# Substitutions in a nanobody against a Methanoculleus Fic-like domain protein

The target is the Filamentation induced by cAMP protein Fic-like C-terminal domain-containing protein from Methanoculleus.

Target sequence, possibly a single domain of the protein: MPEGLPAYLPTKLAEAIRNLGQRSPPGQVQQVITELCSIRAYTADELAVLLRRNKKWVFRSYLSPLLRAGILEYTIAKNPRHPMQAYRTKK

Starting nanobody (VHH), numbered sequentially along the chain: QVKLQESGGGLVQPGGSLRLSCASSVPISRFFAMGWYRQAPGKQRELVAGILNNGATKYADSVKGRFTISRDDAKNTVFLQMNSLTTEDTAVYYCNAVEISGDSQSEYWGQGTQVTVSS

A model of the two together, with the target as the first chain:
């Protein structure tokens, strides 16, 4: 595999990402996103690449529900639509 | 006070190149994100390219493959290399920085530098 996940990811998380398929249950994908965003803030573009998914789909299907549930928060809180917005797991 | 100073704009022929610089009066390591935005007459300001403190970059679709954002922390400067310019790239280009400290959030803008691509 010429391209891999960032080396700083815990081995268990990296394996979970590799095992995600396009038909993985939304909750499984959401759990992976929650764990990623607990390490650092990620943009929707970065998550789309890591998860091998369309960016609009990532936002609608995963980020928006996690934001509504209070699991994720905006890094740029004063401007939710900021073009450089990134998401982090709420402490 | 944080000040951002753009330079490098000007007049260029289609197909030409320009390099914009944004010098910060404070270390750019303080910023969560920095970026270049542009605004053409009658249009809304749009992100051209951005760079996060972790090095991740983002580009508008219209500039991918032609523009490259980079940062030099030692010089407190962010750059935009603009290649293969077209008349559609004509705009005022603004430097932006977002600083996040605890619950505080600040956003800083430069005064802008004009880029004109003229046949």
């Amino acid at each position: 595999m010429p391209e891999g996940l960032p080396a700083y990811l815990p081995t268990k998380l990296a394996e979970a990402i590799r095992n995600l398929g396009q038909r993985s249950p939304p909750g499984q994908v959401q759990q992976v996103i929650t764990e990623l965003c607990s390490i650092r803030a990620y943009t929707a573009d970065e998550l789309a690449v890591l998860l091998r998914r369309n960016k609009k789909w990532v936002f609608r299907s995963y980020l928006s529900p996690l934001l509504r549930a209070g699991i994720l928060e905006y890094t740029i809180a004063k401007n939710p639509r900021h073009p450089m917005q990134a998401y982090r797991t709420k402490k | 006070q944080v000040k951002l100073q753009e330079s490098g704009g000007g007049l260029v022929q289609p197909g030409g190149s320009l390099r914009l610089s944004c010098a910060s009066s404070v270390p750019i390591s303080r910023f969560f994100a920095m970026g270049w935005y542009r605004q053409a007459p009658g249009k809304q300001r749009e992100l051209v390219a951005g760079i996060l403190n972790n090095g991740a970059t983002k580009y508008a679709d219209s500039v991918k493959g032609r523009f490259t954002i980079s940062r030099d922390d030692a010089k407190n400067t962010v750059f935009l290399q603009m290649n293969s310019l077209t008349t559609e790239d004509t705009a005022v280009y603004y430097c932006n920085a977002v600083e996040i400290s605890g619950d505080s959030q600040s956003e800083y803008w430069g005064q802008g530098t004009q880029v004109t691509v003229s046949s």

Every structure and binding outcome described here is a prediction from a modelled interface, not a measurement.

1. The first mutant carries K58->W in CDR2. The original lysine forms a salt bridge with target D45, hydrogen-bonds to the backbone of target P83, touches target M84 and lies near target K55. In comparison to the starting design, the mutant shows a large loss of predicted affinity. No reliable binding pose emerges, perhaps because the bulky indole cannot fit where a flexible chain does. K58 stays.

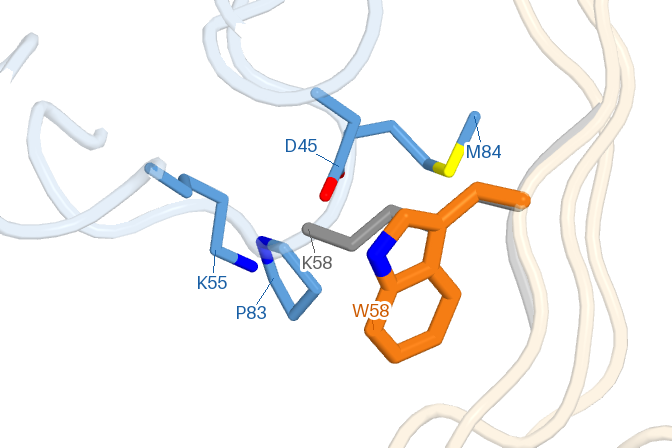
K58->W laid onto the earlier design's pose, with the old side chain gray, the new one orange and target D45, K55, P83 and M84 blue. Dashes in these pictures mark polar contacts in a single prediction; the text counts only contacts that most of the models share.

2. A56->L enlarges a CDR2 residue that rests against target E46. Predicted binding after this substitution is much weaker, and alanine is retained. The model cannot place the nanobody with confidence. A branched, purely nonpolar side chain may be a poor neighbour for the target's carboxylate.

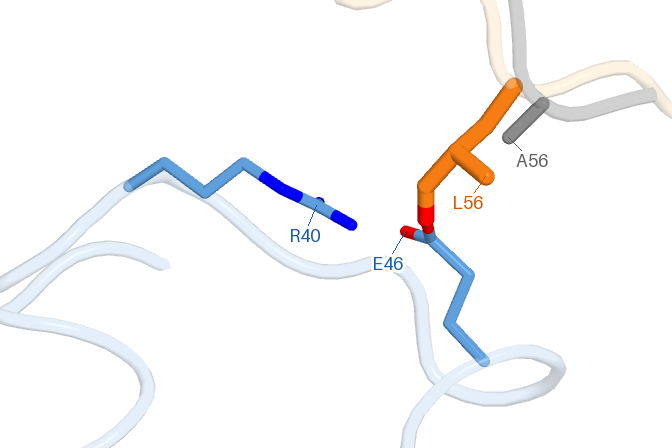
A56->L beside target R40 and E46.

3. F32->E puts an acid in CDR1, where phenylalanine contacts target T75, I76 and A86. The predicted outcome is essentially unchanged affinity, and the substitution is not adopted. E32 only grazes target T75 and some CDR3 contacts disappear, but binder N54 gains a hydrogen bond to the backbone of target A41, which may offset the losses.

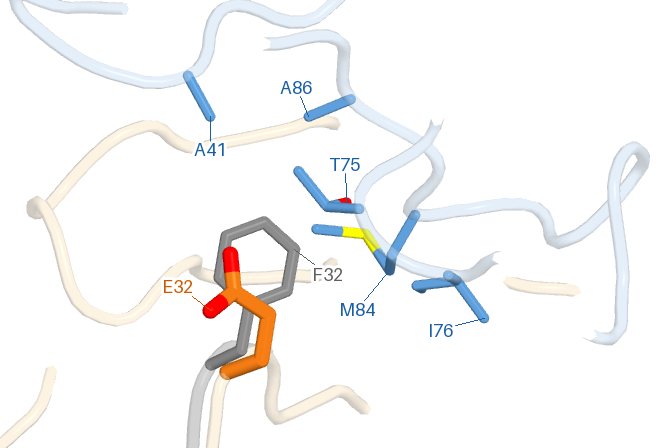
F32->E with target A41, T75, I76, M84 and A86.

4. Q105->L replaces a CDR3 glutamine that lies against target I76 and K78 and hydrogen-bonds to the target backbone at A77 and K78. The substitution appears highly detrimental to modelled binding and is discarded. No dependable pose is found, plausibly because a leucine side chain cannot make those hydrogen bonds.

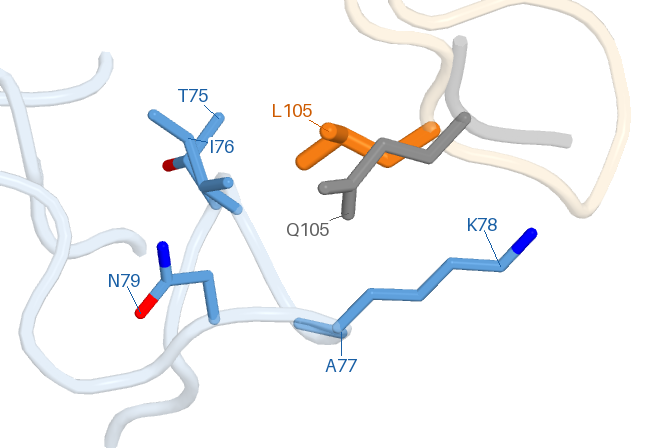
Q105->L laid onto the earlier design's pose, alongside target residues T75 to N79.

5. N96->T alters a CDR3 residue in marginal contact with target H82. Compared with the best design so far, still the starting sequence, the mutant shows a loss of predicted affinity, so N96 stays. The pose is uncertain, and so faint an original contact does not explain the loss.

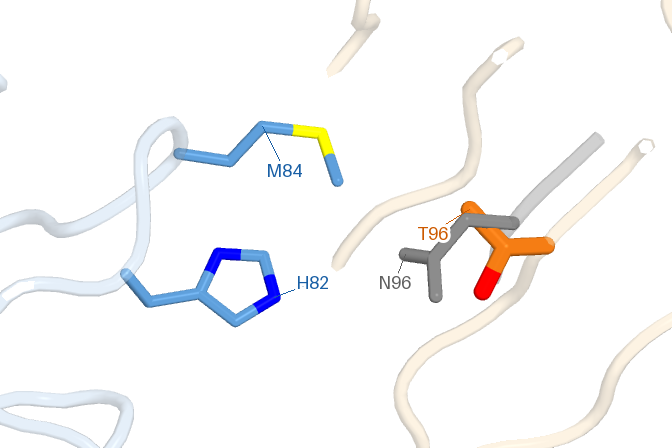
N96->T near target H82 and M84.

6. Q105->E exchanges amide for carboxylate in the residue that meets target I76, A77 and K78. Binding is predicted to be stronger, and this mutant becomes the best design so far. E105 preserves the modelled hydrogen bonds and adds packing against target A77. Glutamate keeps the shape of glutamine, and its charge may suit nearby target K78, although no salt bridge is seen.

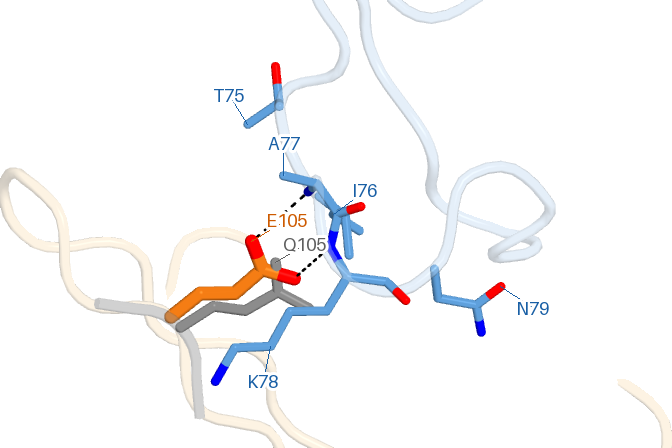
Q105->E alongside target residues T75 to N79.

7. A33->Y/N96->G changes a CDR1 alanine that touches target M84 and the asparagine that skims target H82. The predicted outcome is a large loss of affinity, and neither substitution is kept. The complex has no convincing pose. Tyrosine may crowd the methionine, or glycine may loosen CDR3, but their effects cannot be separated.

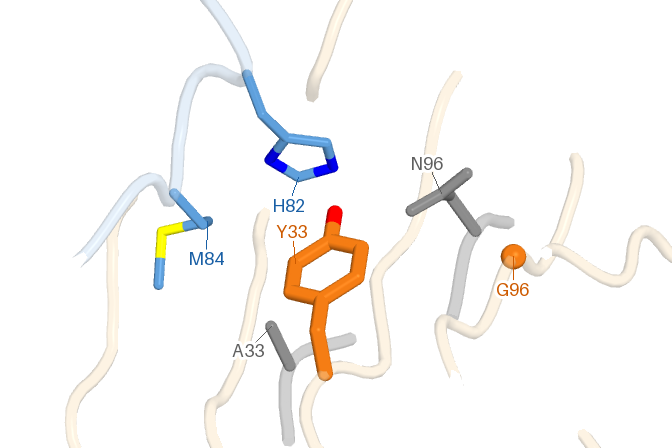
A33->Y/N96->G with target H82 and M84.

8. A33->G removes the methyl group that meets target M84. This appears strongly detrimental to predicted binding, so alanine remains. The model settles on no clear arrangement. Loss of a snug nonpolar contact, greater backbone flexibility, or both could be responsible.

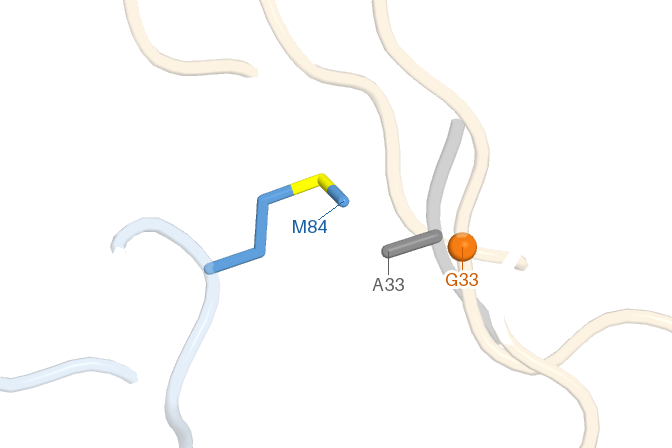
A33->G next to target M84.

9. V98->N introduces an amide in CDR3, where valine contacts target I76 and H82. Relative to the best design so far, the mutant loses predicted affinity and is set aside. N98 touches and hydrogen-bonds to target H82 but leaves target I76, while binder K58 and I100 lose packing against target D45 and T75, respectively. The new bond apparently does not repay the lost packing.

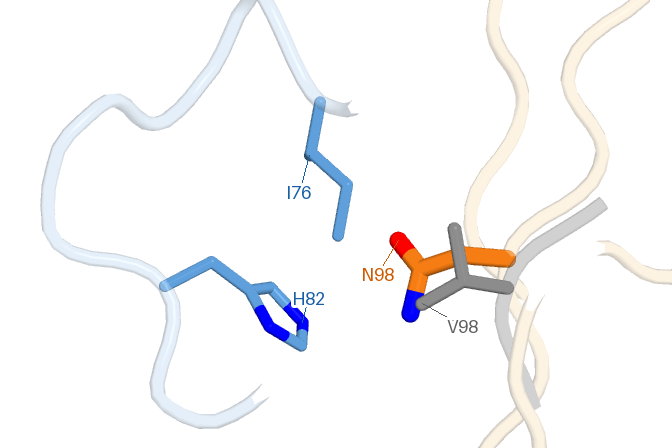
V98->N with target I76 and H82.

10. A33->D puts a charge in place of the alanine adjoining target M84. Computed binding is weaker, and A33 is retained. Aspartate still touches the methionine, so the contacts alone give no explanation. A likely cost is stripping water from a carboxylate beside a nonpolar side chain.

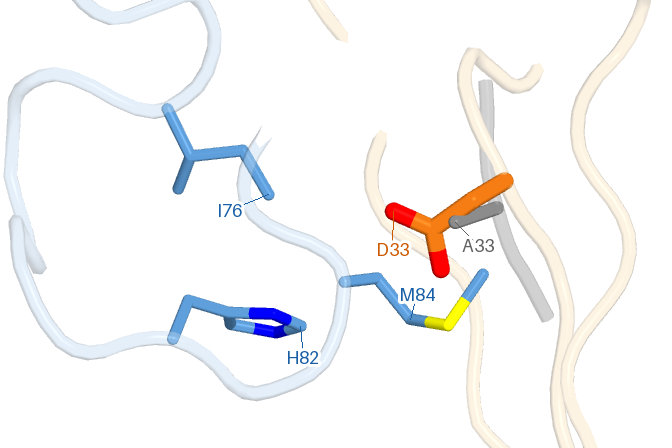
A33->D with target I76, H82 and M84.

11. L52->Y/N54->S changes two CDR2 residues, the leucine touching target M84 and the asparagine touching target R40. The predicted outcome is a large gain of affinity, and both join E105 in the best design so far. Y52 contacts target T43 and M84 and hydrogen-bonds to the latter's backbone, while S54 stays against target R40. Binder F32 now reaches target A41, although binder K58 loses its contacts with target D45 and M84, including the salt bridge. The tyrosine's added interactions are a plausible cause, but this mutant does not isolate them.

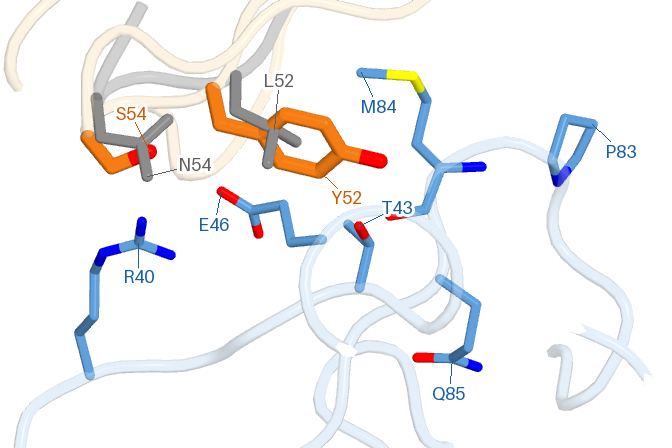
L52->Y/N54->S with target R40, T43, E46, P83, M84 and Q85.

12. S54->Y/K58->L replaces the serine beside target R40 and the lysine bonded to the backbone of target P83. The pair appears inconsequential for predicted binding and is not carried forward. Y54 keeps the contact with target R40 and adds packing and a hydrogen bond to target E46. L58 touches target M84 but lacks the backbone bond, and binder Y37 parts from target P83. Gains and losses may cancel.

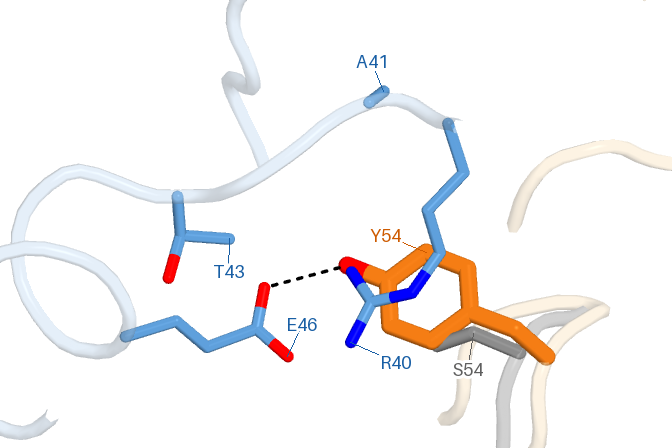
S54->Y with target R40, A41, T43 and E46.

13. Y52->N removes the ring that lies against target T43 and M84, along with its hydroxyl group. In comparison to the best design so far, the mutant shows lower predicted affinity, so Y52 stays. N52 only brushes target T43, E46 and M84, and the hydrogen bond to the target backbone is gone. Binder F32, Y37 and L47 lose contacts, while binder A56 and V98 gain some. Asparagine is probably too short to fill this site.

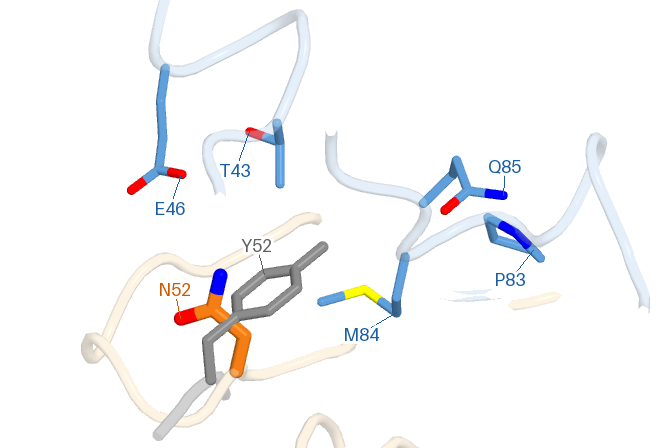
Y52->N with target T43, E46, P83, M84 and Q85.

14. K58->A/E105->L replaces two residues that hydrogen-bond to the target backbone, the lysine at P83 and the glutamate at A77 and K78. Binding is expected to be far weaker, and the pair is rejected. No trustworthy pose results. The loss agrees with the earlier leucine at position 105, though the alanine may also contribute.

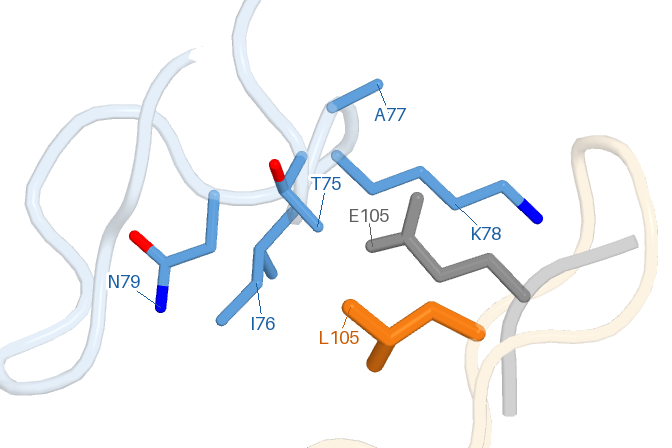
E105->L alongside target residues T75 to N79.

15. S54->R/G102->H changes the serine touching target R40 and a CDR3 glycine that scarcely reaches target R88. The predicted outcome is little change in affinity, and neither is adopted. R54 rests against target R40 despite their like charges, H102 finds no lasting partner, and binder F32 loses contact with target A41. Both positions may be exposed enough to tolerate larger residues.

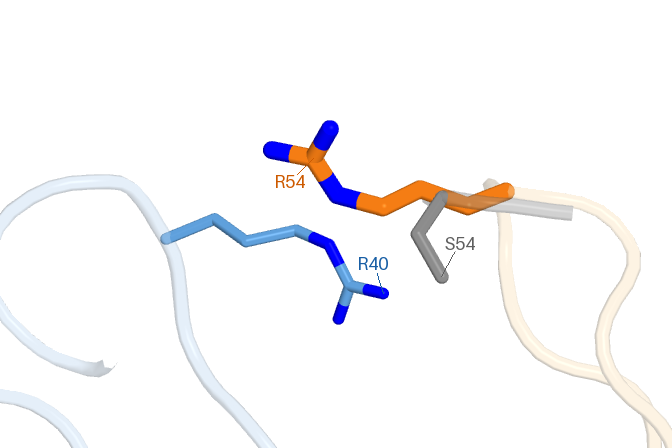
S54->R beside target R40.

16. A56->Y places an aromatic ring where alanine now makes only glancing contact with target E46. The substitution appears beneficial to predicted binding and is kept. Y56 lies against target T43 and E46, and binder K58 regains contact with target M84. Size alone therefore seems not to explain the earlier result with leucine. A flat ring with a polar tip may suit this surface better, although the intervening substitutions, especially at 52 and 54, may also matter.

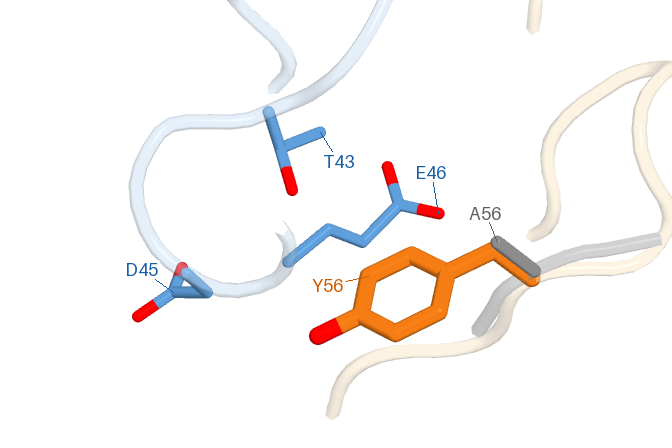
A56->Y with target T43, D45 and E46.

The best design overall carries L52->Y/N54->S/A56->Y/Q105->E. It is predicted to bind far more strongly than the starting nanobody, and its interface is modelled with confidence.

Final sequence: QVKLQESGGGLVQPGGSLRLSCASSVPISRFFAMGWYRQAPGKQRELVAGIYNSGYTKYADSVKGRFTISRDDAKNTVFLQMNSLTTEDTAVYYCNAVEISGDSESEYWGQGTQVTVSS

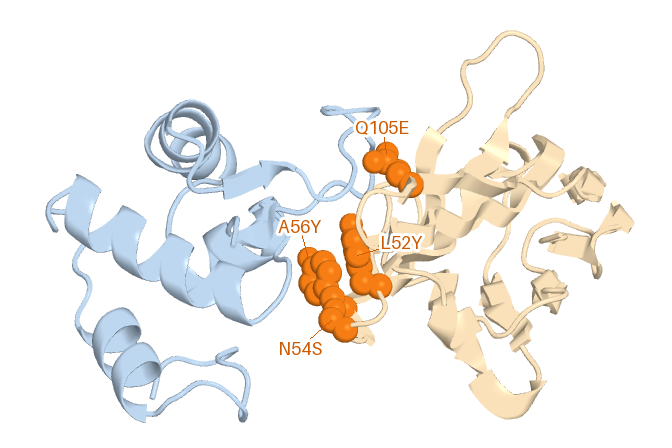
The whole final complex, with the target pale blue, the binder pale orange and the side chains that differ from the start as orange spheres.

The predictions favor a binder that holds two loop segments of the target, T75 to K78 and H82 to M84, while reaching toward target T43 and E46. At the first segment, binder position 105 needs a hydrogen-bonding side chain, with glutamate preferred to glutamine, supported by nonpolar V98 and I100. At the second, the favored binder residues are a small alanine at 33 and a tyrosine at 52 against target M84, framework Y37 and L47 against target P83, and E107 bonded to target H82. Binder Y56 covers target T43 and E46, and binder K58 again forms its salt bridge with target D45 in the final model.

Binder positions 32, 54 and 102 seem more permissive, and leucine at 58 is tolerated alongside Y54. The predictions argue against leucine at 105, tryptophan at 58, glycine or aspartate at 33, asparagine at 52 or 98, threonine at 96 and, at least in the starting design, leucine at 56.